# Reshaping an antibody against isoleucyl-tRNA synthetase

Target, from a gammaproteobacterial isoleucyl-tRNA synthetase: MNDDFWDELLKVRGEVNKVIEQARADKKVGGSLEAAVTLYADADLAAKLNALGDELRFVLLTSGANVADYASASADAQQSELLKGLKVALE

Starting antibody Fv: VH: QVQLVESGGGSVQPGRSLRLSCEASGFSVNSGVMHWVRQPPGKGLEWVSSILSSISYRAYADSVKGRFTISRDNARNSLYLQMNSLRLEDTAFYYCAKLADRKGGEFFGFYYWGQGTLVTVSS VL: QSVLTQPPSASGTPGQRVTISCSGSSSNIGYGDAYWYQQLPGTAPKLLIYRSDKRHSGVPDRFSGSRSGTSASLAISGLRSEDEADYYCAAFDLNEVFLVVFGTGTKVTVL

Here is the predicted structure of the unmutated complex.
């Protein structure tokens, strides 16, 4: 993995953290390891996220992490302001 | 049965190098996140380094960045810590540790620890 | 580098309840969870509590954990002489990918 890949992964984690912090503020979860997330990602980003396989949740510090196609995002998925091809939903 | 056995500790002078080994049995070193944790004699635990199995990402404590390198060897089912430019404050027992896998509880924690190997850095 | 702050010692007589605090920050305990390790004299640490309040397999139910805000707590009820050990909290920290921070450690003495 190169530095550009890790920089993008850290941006994804930042966007996931924003969603989880809001859910904690709304008292929907107590901490990140109570949250499982779905990342709706465009093809290029999804390929990078899928390279981590089961270890993606370790990078995100969540109980689970699923990757799905961007176009399939549910209505409650939150559009990332930083990453145009990413929406994040709590499960 | 899961076991982790550390070796390679010893006494060395400051500025020298050592390589620690951790041989795993009962699981593959490539099947999860593995760690090195150290403990100076009579003192507390300090995380040193972690390695992810799916990618080449390696994390290091600030105190060892640029001097220590974590790696694994799938053929020998072993984890390594290459320690260069050793300092007096690197004196410690060094443990390798593994997070539990999904079937043993998919939780972030150091569930399996070795017994440790002592590194002494002294003039 | 961040550390989790624990009292250096705690003590009690057999049968008493002892609690150990672990103070962190929003980037570690406040975001995620806390873990607790027991280290008996001369041995490697053993996992006691994971994800703040869950006992590892084989851990007696007199050990319990909790988390609130940026702090965590370990409680030992019905204190026994075999509980005399060092106790460490731990958490992952968001400042780096897969950064682990340990607590300063608490020596529990049974009087």
């Amino acid at each position: 993995m190169n530095d550009d890949f890790w920089d993008e992964l850290l941006k994804v984690r930042g966007e996931v953290n924003k969603v989880i912090e809001q859910a904690r503020a709304d008292k929907k979860v107590g901490g990140s390891l109570e949250a499982a997330v779905t990342l709706y990602a465009d093809a290029d980003l999804a390929a990078k996220l899928n390279a981590l396989g089961d270890e993606l949740r370790f990078v995100l510090l969540t109980s689970g992490a699923n990757v799905a196609d961007y176009a399939s995002a549910s209505a409650d998925a939150q559009q990332s302001e930083l990453l145009k091809g990413l929406k994040v939903a709590l499960e | 049965q899961v076991q982790l056995v550390e070796s390679g500790g010893g006494s060395v002078q400051p500025g020298r190098s050592l390589r620690l080994s951790c041989e795993a049995s009962g699981f593959s070193v490539n099947s999860g996140v593995m760690h090195w944790v150290r403990q100076p004699p009579g003192k507390g635990l300090e995380w040193v380094s972690s390695i992810l199995s799916s990618i080449s990402y390696r994390a290091y404590a600030d105190s060892v960045k640029g001097r220590f390198t974590i790696s694994r060897d799938n053929a020998r089912n072993s984890l390594y810590l290459q320690m260069n430019s050793l300092r007096l404050e690197d004196t410690a027992f060094y443990y390798c540790a593994k997070l539990a896998d999904r079937k043993g509880g998919e939780f972030f924690g150091f569930y399996y620890w070795g017994q440790g190997t002592l590194v002494t850095v002294s003039s | 580098q961040s550390v989790l702050t624990q009292p250096p010692s705690a003590s009690g007589t057999p049968g008493q309840r002892v609690t150990i605090s672990c103070s962190g920050s929003s980037s570690n305990i406040g975001y995620g969870d806390a873990y607790w390790y027991q280290q008996l004299p001369g041995t490697a640490p053993k996992l006691l509590i994971y994800r703040s309040d869950k006992r590892h397999s084989g851990v007696p139910d007199r050990f319990s954990g909790s988390r609130s805000g940026t702090s965590a707590s370990l409680a030992i009820s019905g204190l026994r002489s075999e509980d005399e050990a060092d106790y460490y909290c731990a958490a992952f920290d968001l400042n780096e990918v897969f950064l682990v921070v340990f607590g300063t450690g608490t020596k529990v003495t049974v009087l």

The largely helical site combines hydrophobic target residues (W6, L33, L52, F58, V59, L61) with polar ones (R13, N17, R24, E55, R57). Binder residues are marked heavy or light, and unmarked residues are the target's. Numbering is sequential along each chain. All structures and changes in binding here are computed, not measured.

## Round 1

Problem: What is the predicted binding outcome of heavy S54M and heavy Y57K?

Solution: Essentially unchanged binding, so the starting design stays. Heavy M54 gives up serine's side-chain hydrogen bonds to E55 and the L52 backbone, while heavy K57 still meets W6. New contacts, including heavy D101 against F58, may compensate.

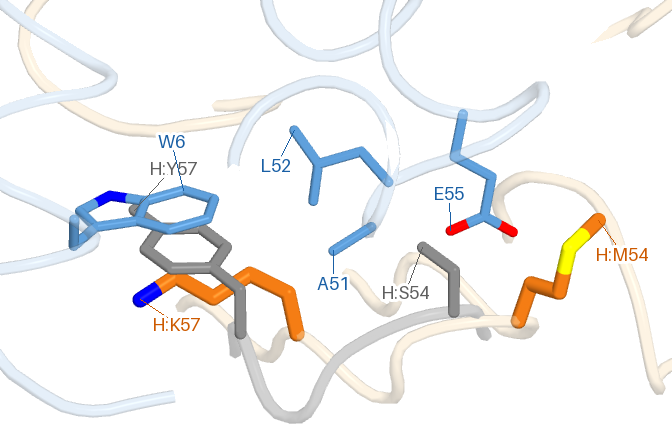
Heavy S54M and Y57K near target W6, L52 and E55, with old side chains gray, new ones orange and target residues blue. These views use one predicted model apiece and draw its polar contacts as dashes; a bond that most other predictions lack is treated as absent in the text.

## Round 2

Problem: Following heavy R102Y, light Y31F and light G32Y, how does the binder compare with the best design so far?

Solution: It is predicted to bind better, and all three are kept. Heavy Y102 rests against R57, plausibly relieving repulsion between arginines. Light F31 loses hydrogen bonds to N17 and S32 but reaches E21 and R24, while light Y32 takes over its packing against L61.

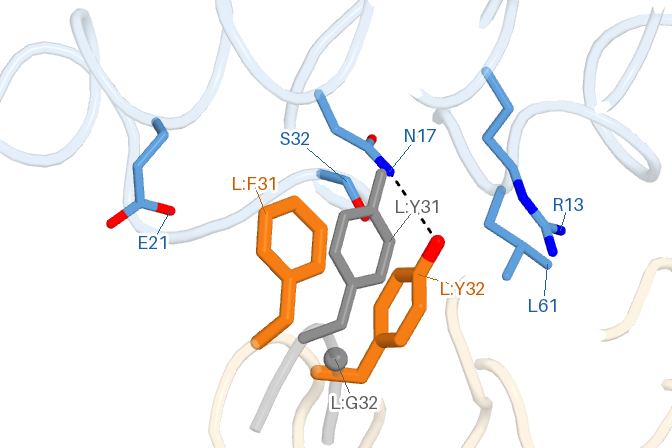
Light Y31F and G32Y near target N17, E21, S32 and L61, with the old binder overlaid on the new pose.

## Round 3

Problem: Would light R51N, L94T and V97L tighten or loosen the grip on the target?

Solution: Tighten it, by prediction, and all carry forward. The longer light L97 adds W6 to its contacts with L10 and V59. That hydrophobic gain may outweigh losing light R51's salt bridge to E34 and backbone hydrogen bonds to R13 from the other two positions.

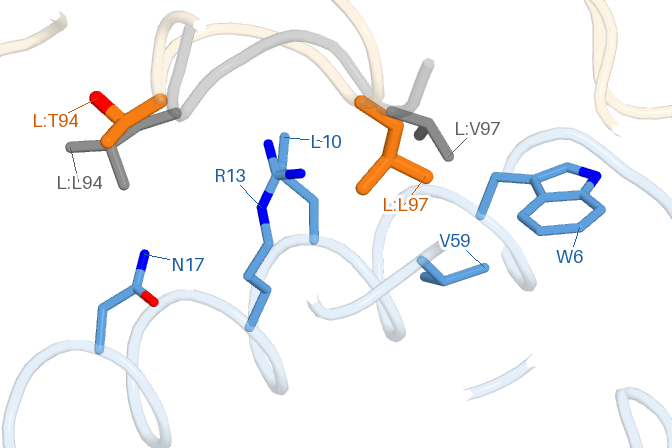
Light V97L and L94T beside target W6, L10, R13 and V59.

## Round 4

Problem: How would you characterise the outcome of heavy S54I and heavy F107V?

Solution: Impaired predicted binding, so both are dropped. Heavy I54 lacks the hydroxyl that bonds to E55, and heavy V107 loses the phenylalanine's packing against L33 and F58. Either loss could be responsible.

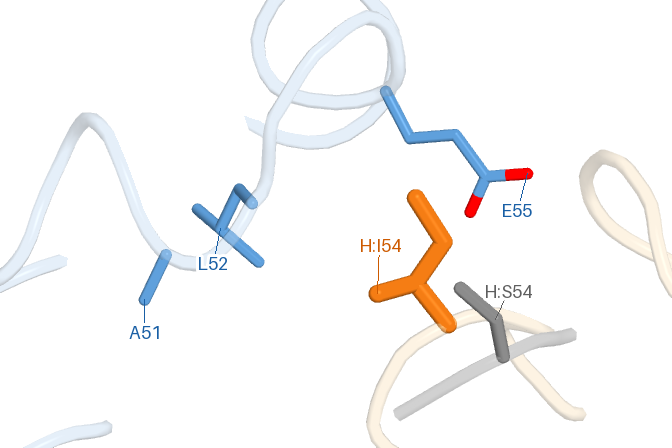
Heavy S54I beside target A51, L52 and E55.

## Round 5

Problem: After heavy Y57G and heavy R58A, how does binding compare with the best design so far?

Solution: It is modelled as better, and both stay. Heavy G57 gives up the ring's packing against W6, which heavy A58 only grazes. However, heavy S53 and S54 regain hydrogen bonds to E55 and L52 respectively, so trimming may let the loop settle.

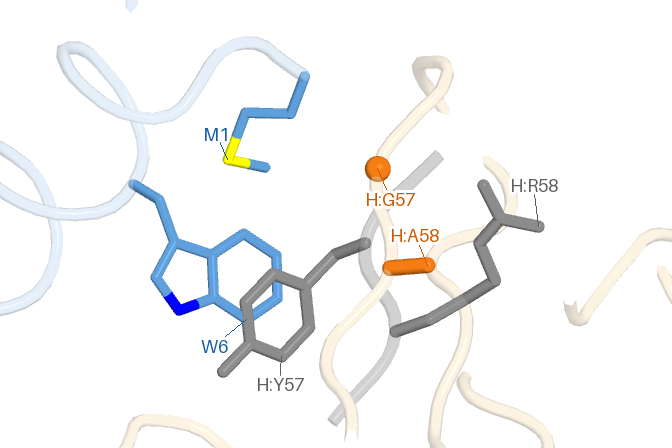
Heavy Y57G and R58A near target M1 and W6.

## Round 6

Problem: Would heavy G32R, heavy I55L and light L97A tighten or loosen the grip?

Solution: Loosen it greatly, by prediction, and none is kept. Light A97 retains W6 but loses L9, L10, R13 and V59, probably leaving a hollow. Heavy L55 loses M1 and A51, and heavy R32 finds no lasting partner. The damage cannot be assigned to one mutation.

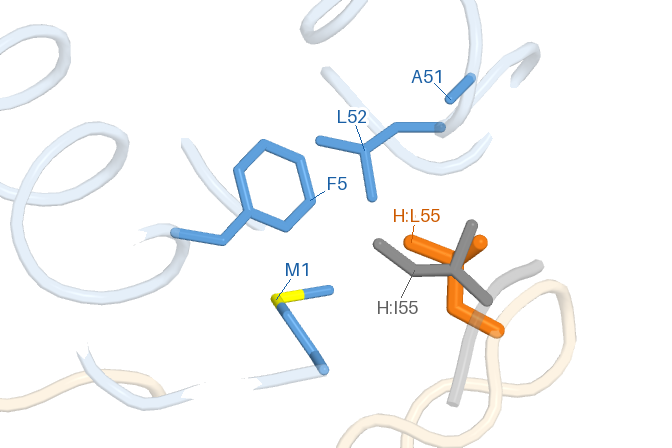
Heavy I55L among target M1, F5, A51 and L52.

## Round 7

Problem: What binding outcome is expected from heavy D101P and light F31Y?

Solution: Impaired binding is expected, so both are discarded. Heavy P101 forfeits a salt bridge to R57 and packing against F58. Light Y31 adds hydrogen bonds to N17, but the pair still falls behind, perhaps because of the lost charge.

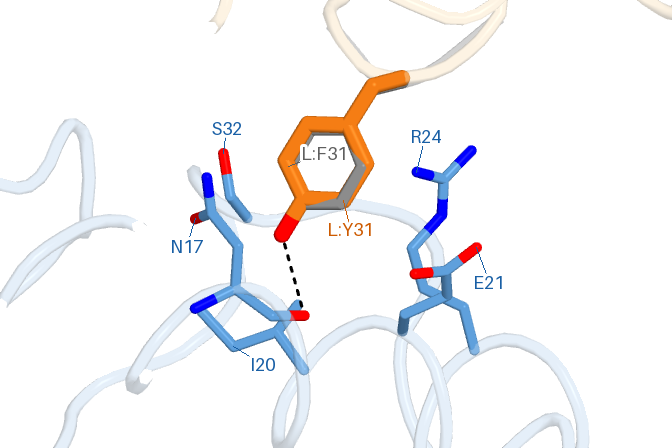
Light F31Y near target N17, E21 and R24.

## Round 8

Problem: Following heavy L99F and heavy K103W, how does the binder compare with the best design so far?

Solution: It is predicted to bind comparably, and neither is adopted. Heavy F99 meets F58 as leucine does, and heavy W103 makes no stable contact, so the larger rings appear to add little.

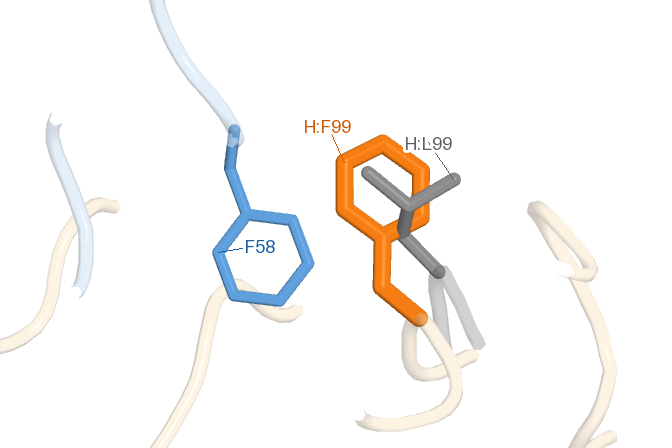
Heavy L99F beside target F58.

## Round 9

Problem: Would heavy I55P, heavy A100M and light F92Y tighten or loosen the grip?

Solution: Neither, by prediction, so they are left behind. Heavy P55 keeps A51 and L52, light Y92 keeps L61, and heavy M100 has no steady partner. Contacts with M1 and F5 vanish, as do heavy S54's side-chain hydrogen bonds. The contacts do not explain why this costs so little.

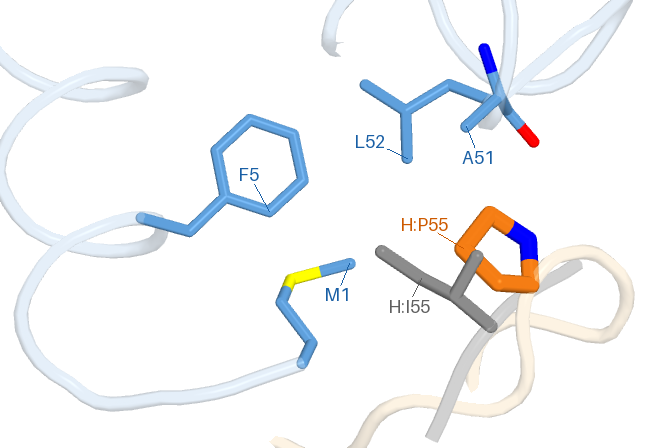
Heavy I55P near target M1, F5, A51 and L52.

## Round 10

Problem: How would you characterise the outcome of heavy S54Y and heavy G57D?

Solution: Impaired computed binding, and both are dropped. Heavy D57 reaches W6, but heavy Y54 keeps only its backbone hydrogen bond to E55. Neighbouring binder residues lose A51 and M1, suggesting a displaced loop.

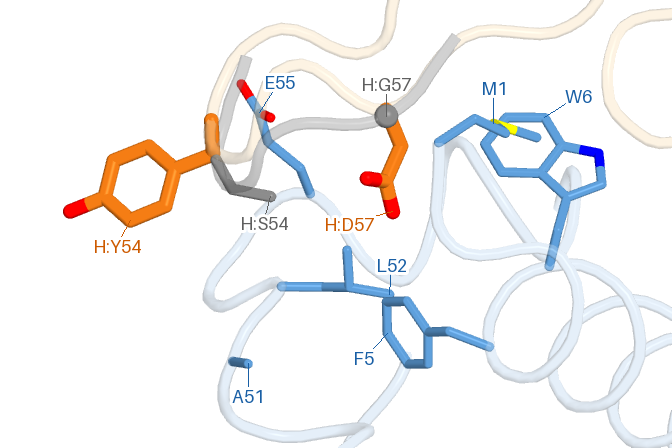
Heavy S54Y and G57D near target W6, L52 and E55.

## Round 11

Problem: With heavy L99M, how does binding compare with the best design so far?

Solution: It is predicted to be better, and the mutation stays. Heavy M99 itself has less contact with F58, but heavy Y102 gains packing against E55 and F58. Flexible methionine may help indirectly by making room for that ring.

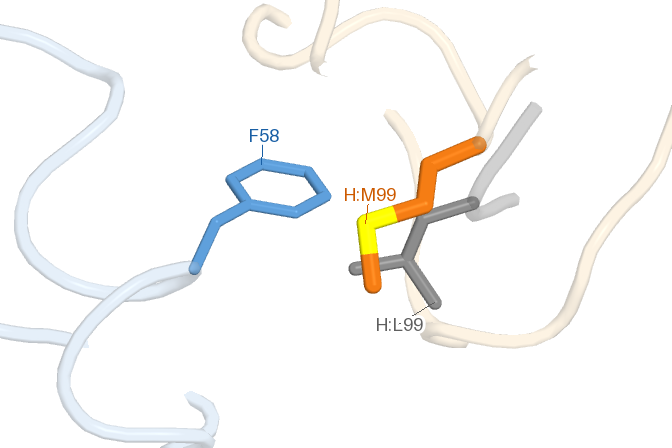
Heavy L99M beside target F58.

## Round 12

Problem: Would light N51M and light T94D tighten or loosen the grip?

Solution: Loosen it, as modelled, so neither is kept. Light M51 preserves contact with L33, and light D94 gains a hydrogen bond to N17. Yet light D93 and light L97 both let go of R13, which may cost more.

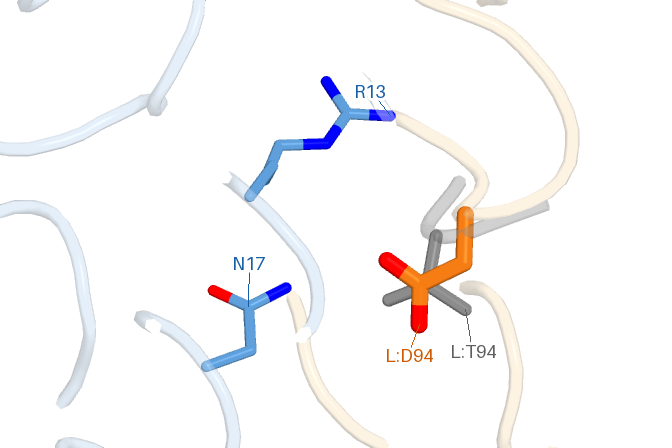
Light T94D near target R13 and N17.

## Round 13

Problem: What is the binding outcome of heavy V33A and light F98L?

Solution: Improved predicted binding, and both carry forward. Heavy A33 lies against F58 and bonds to E55 through its backbone. Light L98 loses V59 but keeps W6 and F58. Heavy Y102 and F108 gain contacts with R57, so the smaller side chains may allow a closer approach.

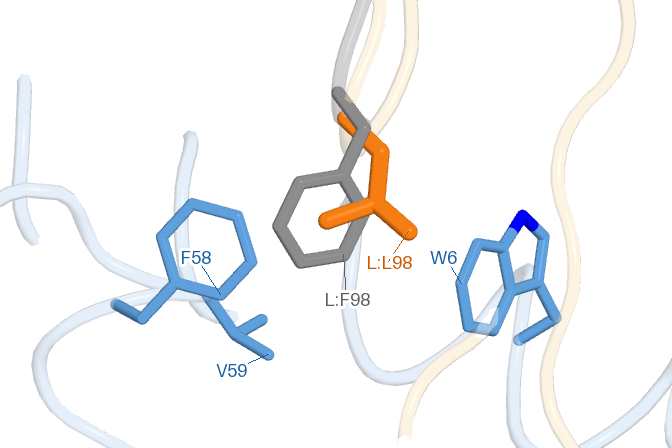
Light F98L among target W6, F58 and V59.

## Round 14

Problem: Following heavy A33V and light L98V, how does the binder compare with the best design so far?

Solution: It is predicted to bind far worse, and both are rejected. Heavy V33 loses the backbone bond to E55, while light V98 seems too short to reach W6 and F58. Heavy L52 and light F92 also lose F58.

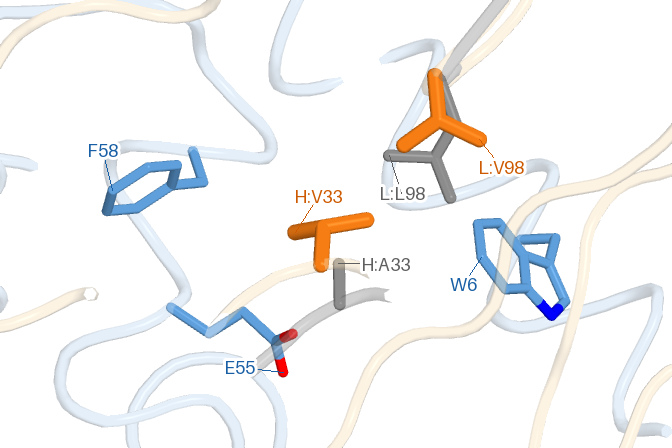
Light L98V and heavy A33V near target W6, E55 and F58.

## Round 15

Problem: Would light F31D tighten or loosen the grip?

Solution: Loosen it, by prediction, so phenylalanine stays. Light D31 keeps the backbone bond to R24 but loses the ring's packing against N17 and E21. Its negative charge may also repel E21.

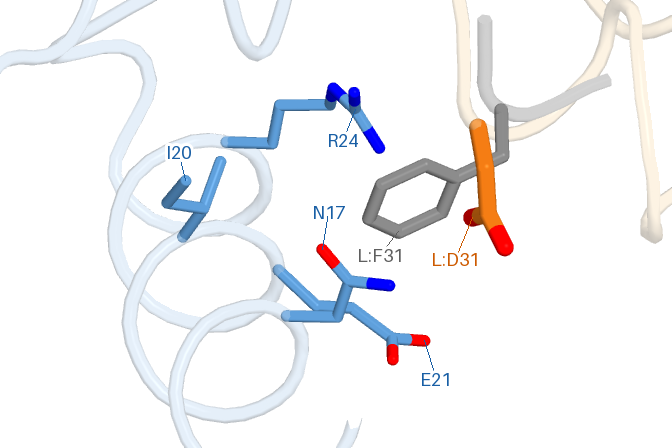
Light F31D near target N17, E21 and R24.

## The overall best design

The design from round 13 is predicted to bind far better than the start, with a confidently modelled interface. It carries heavy V33A, Y57G, R58A, L99M and R102Y, and light Y31F, G32Y, R51N, L94T, V97L and F98L.

Final sequence: VH: QVQLVESGGGSVQPGRSLRLSCEASGFSVNSGAMHWVRQPPGKGLEWVSSILSSISGAAYADSVKGRFTISRDNARNSLYLQMNSLRLEDTAFYYCAKMADYKGGEFFGFYYWGQGTLVTVSS VL: QSVLTQPPSASGTPGQRVTISCSGSSSNIGFYDAYWYQQLPGTAPKLLIYNSDKRHSGVPDRFSGSRSGTSASLAISGLRSEDEADYYCAAFDTNELLLVVFGTGTKVTVL

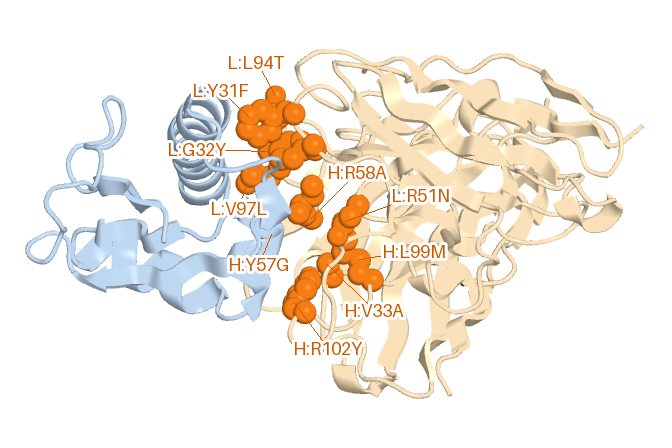
The final complex, with the target pale blue, the binder pale orange and side chains that differ from the start as orange spheres.

## What this target wants

The predictions favor fitted hydrophobic cover over sheer bulk. Light L97 and L98 together cover W6, L10, F58 and V59, while heavy A33, L52, M99, Y102 and F108 surround F58. Aromatic rings suit light 31, against N17 and E21, and light 32, against L61.

They also favor small hydrogen-bonding side chains, heavy S53 and S54, beside E55, with the light-chain backbone engaging R13 and R24.

Designs fare worse in prediction when they shorten light 97 or 98 below leucine, put aspartate at light 31, or replace heavy D101 or F107. Larger residues at heavy 54 bring no predicted gain. Only heavy L99M and light F31D are tested alone, so the other preferences are inferred from contacts and grouped mutations.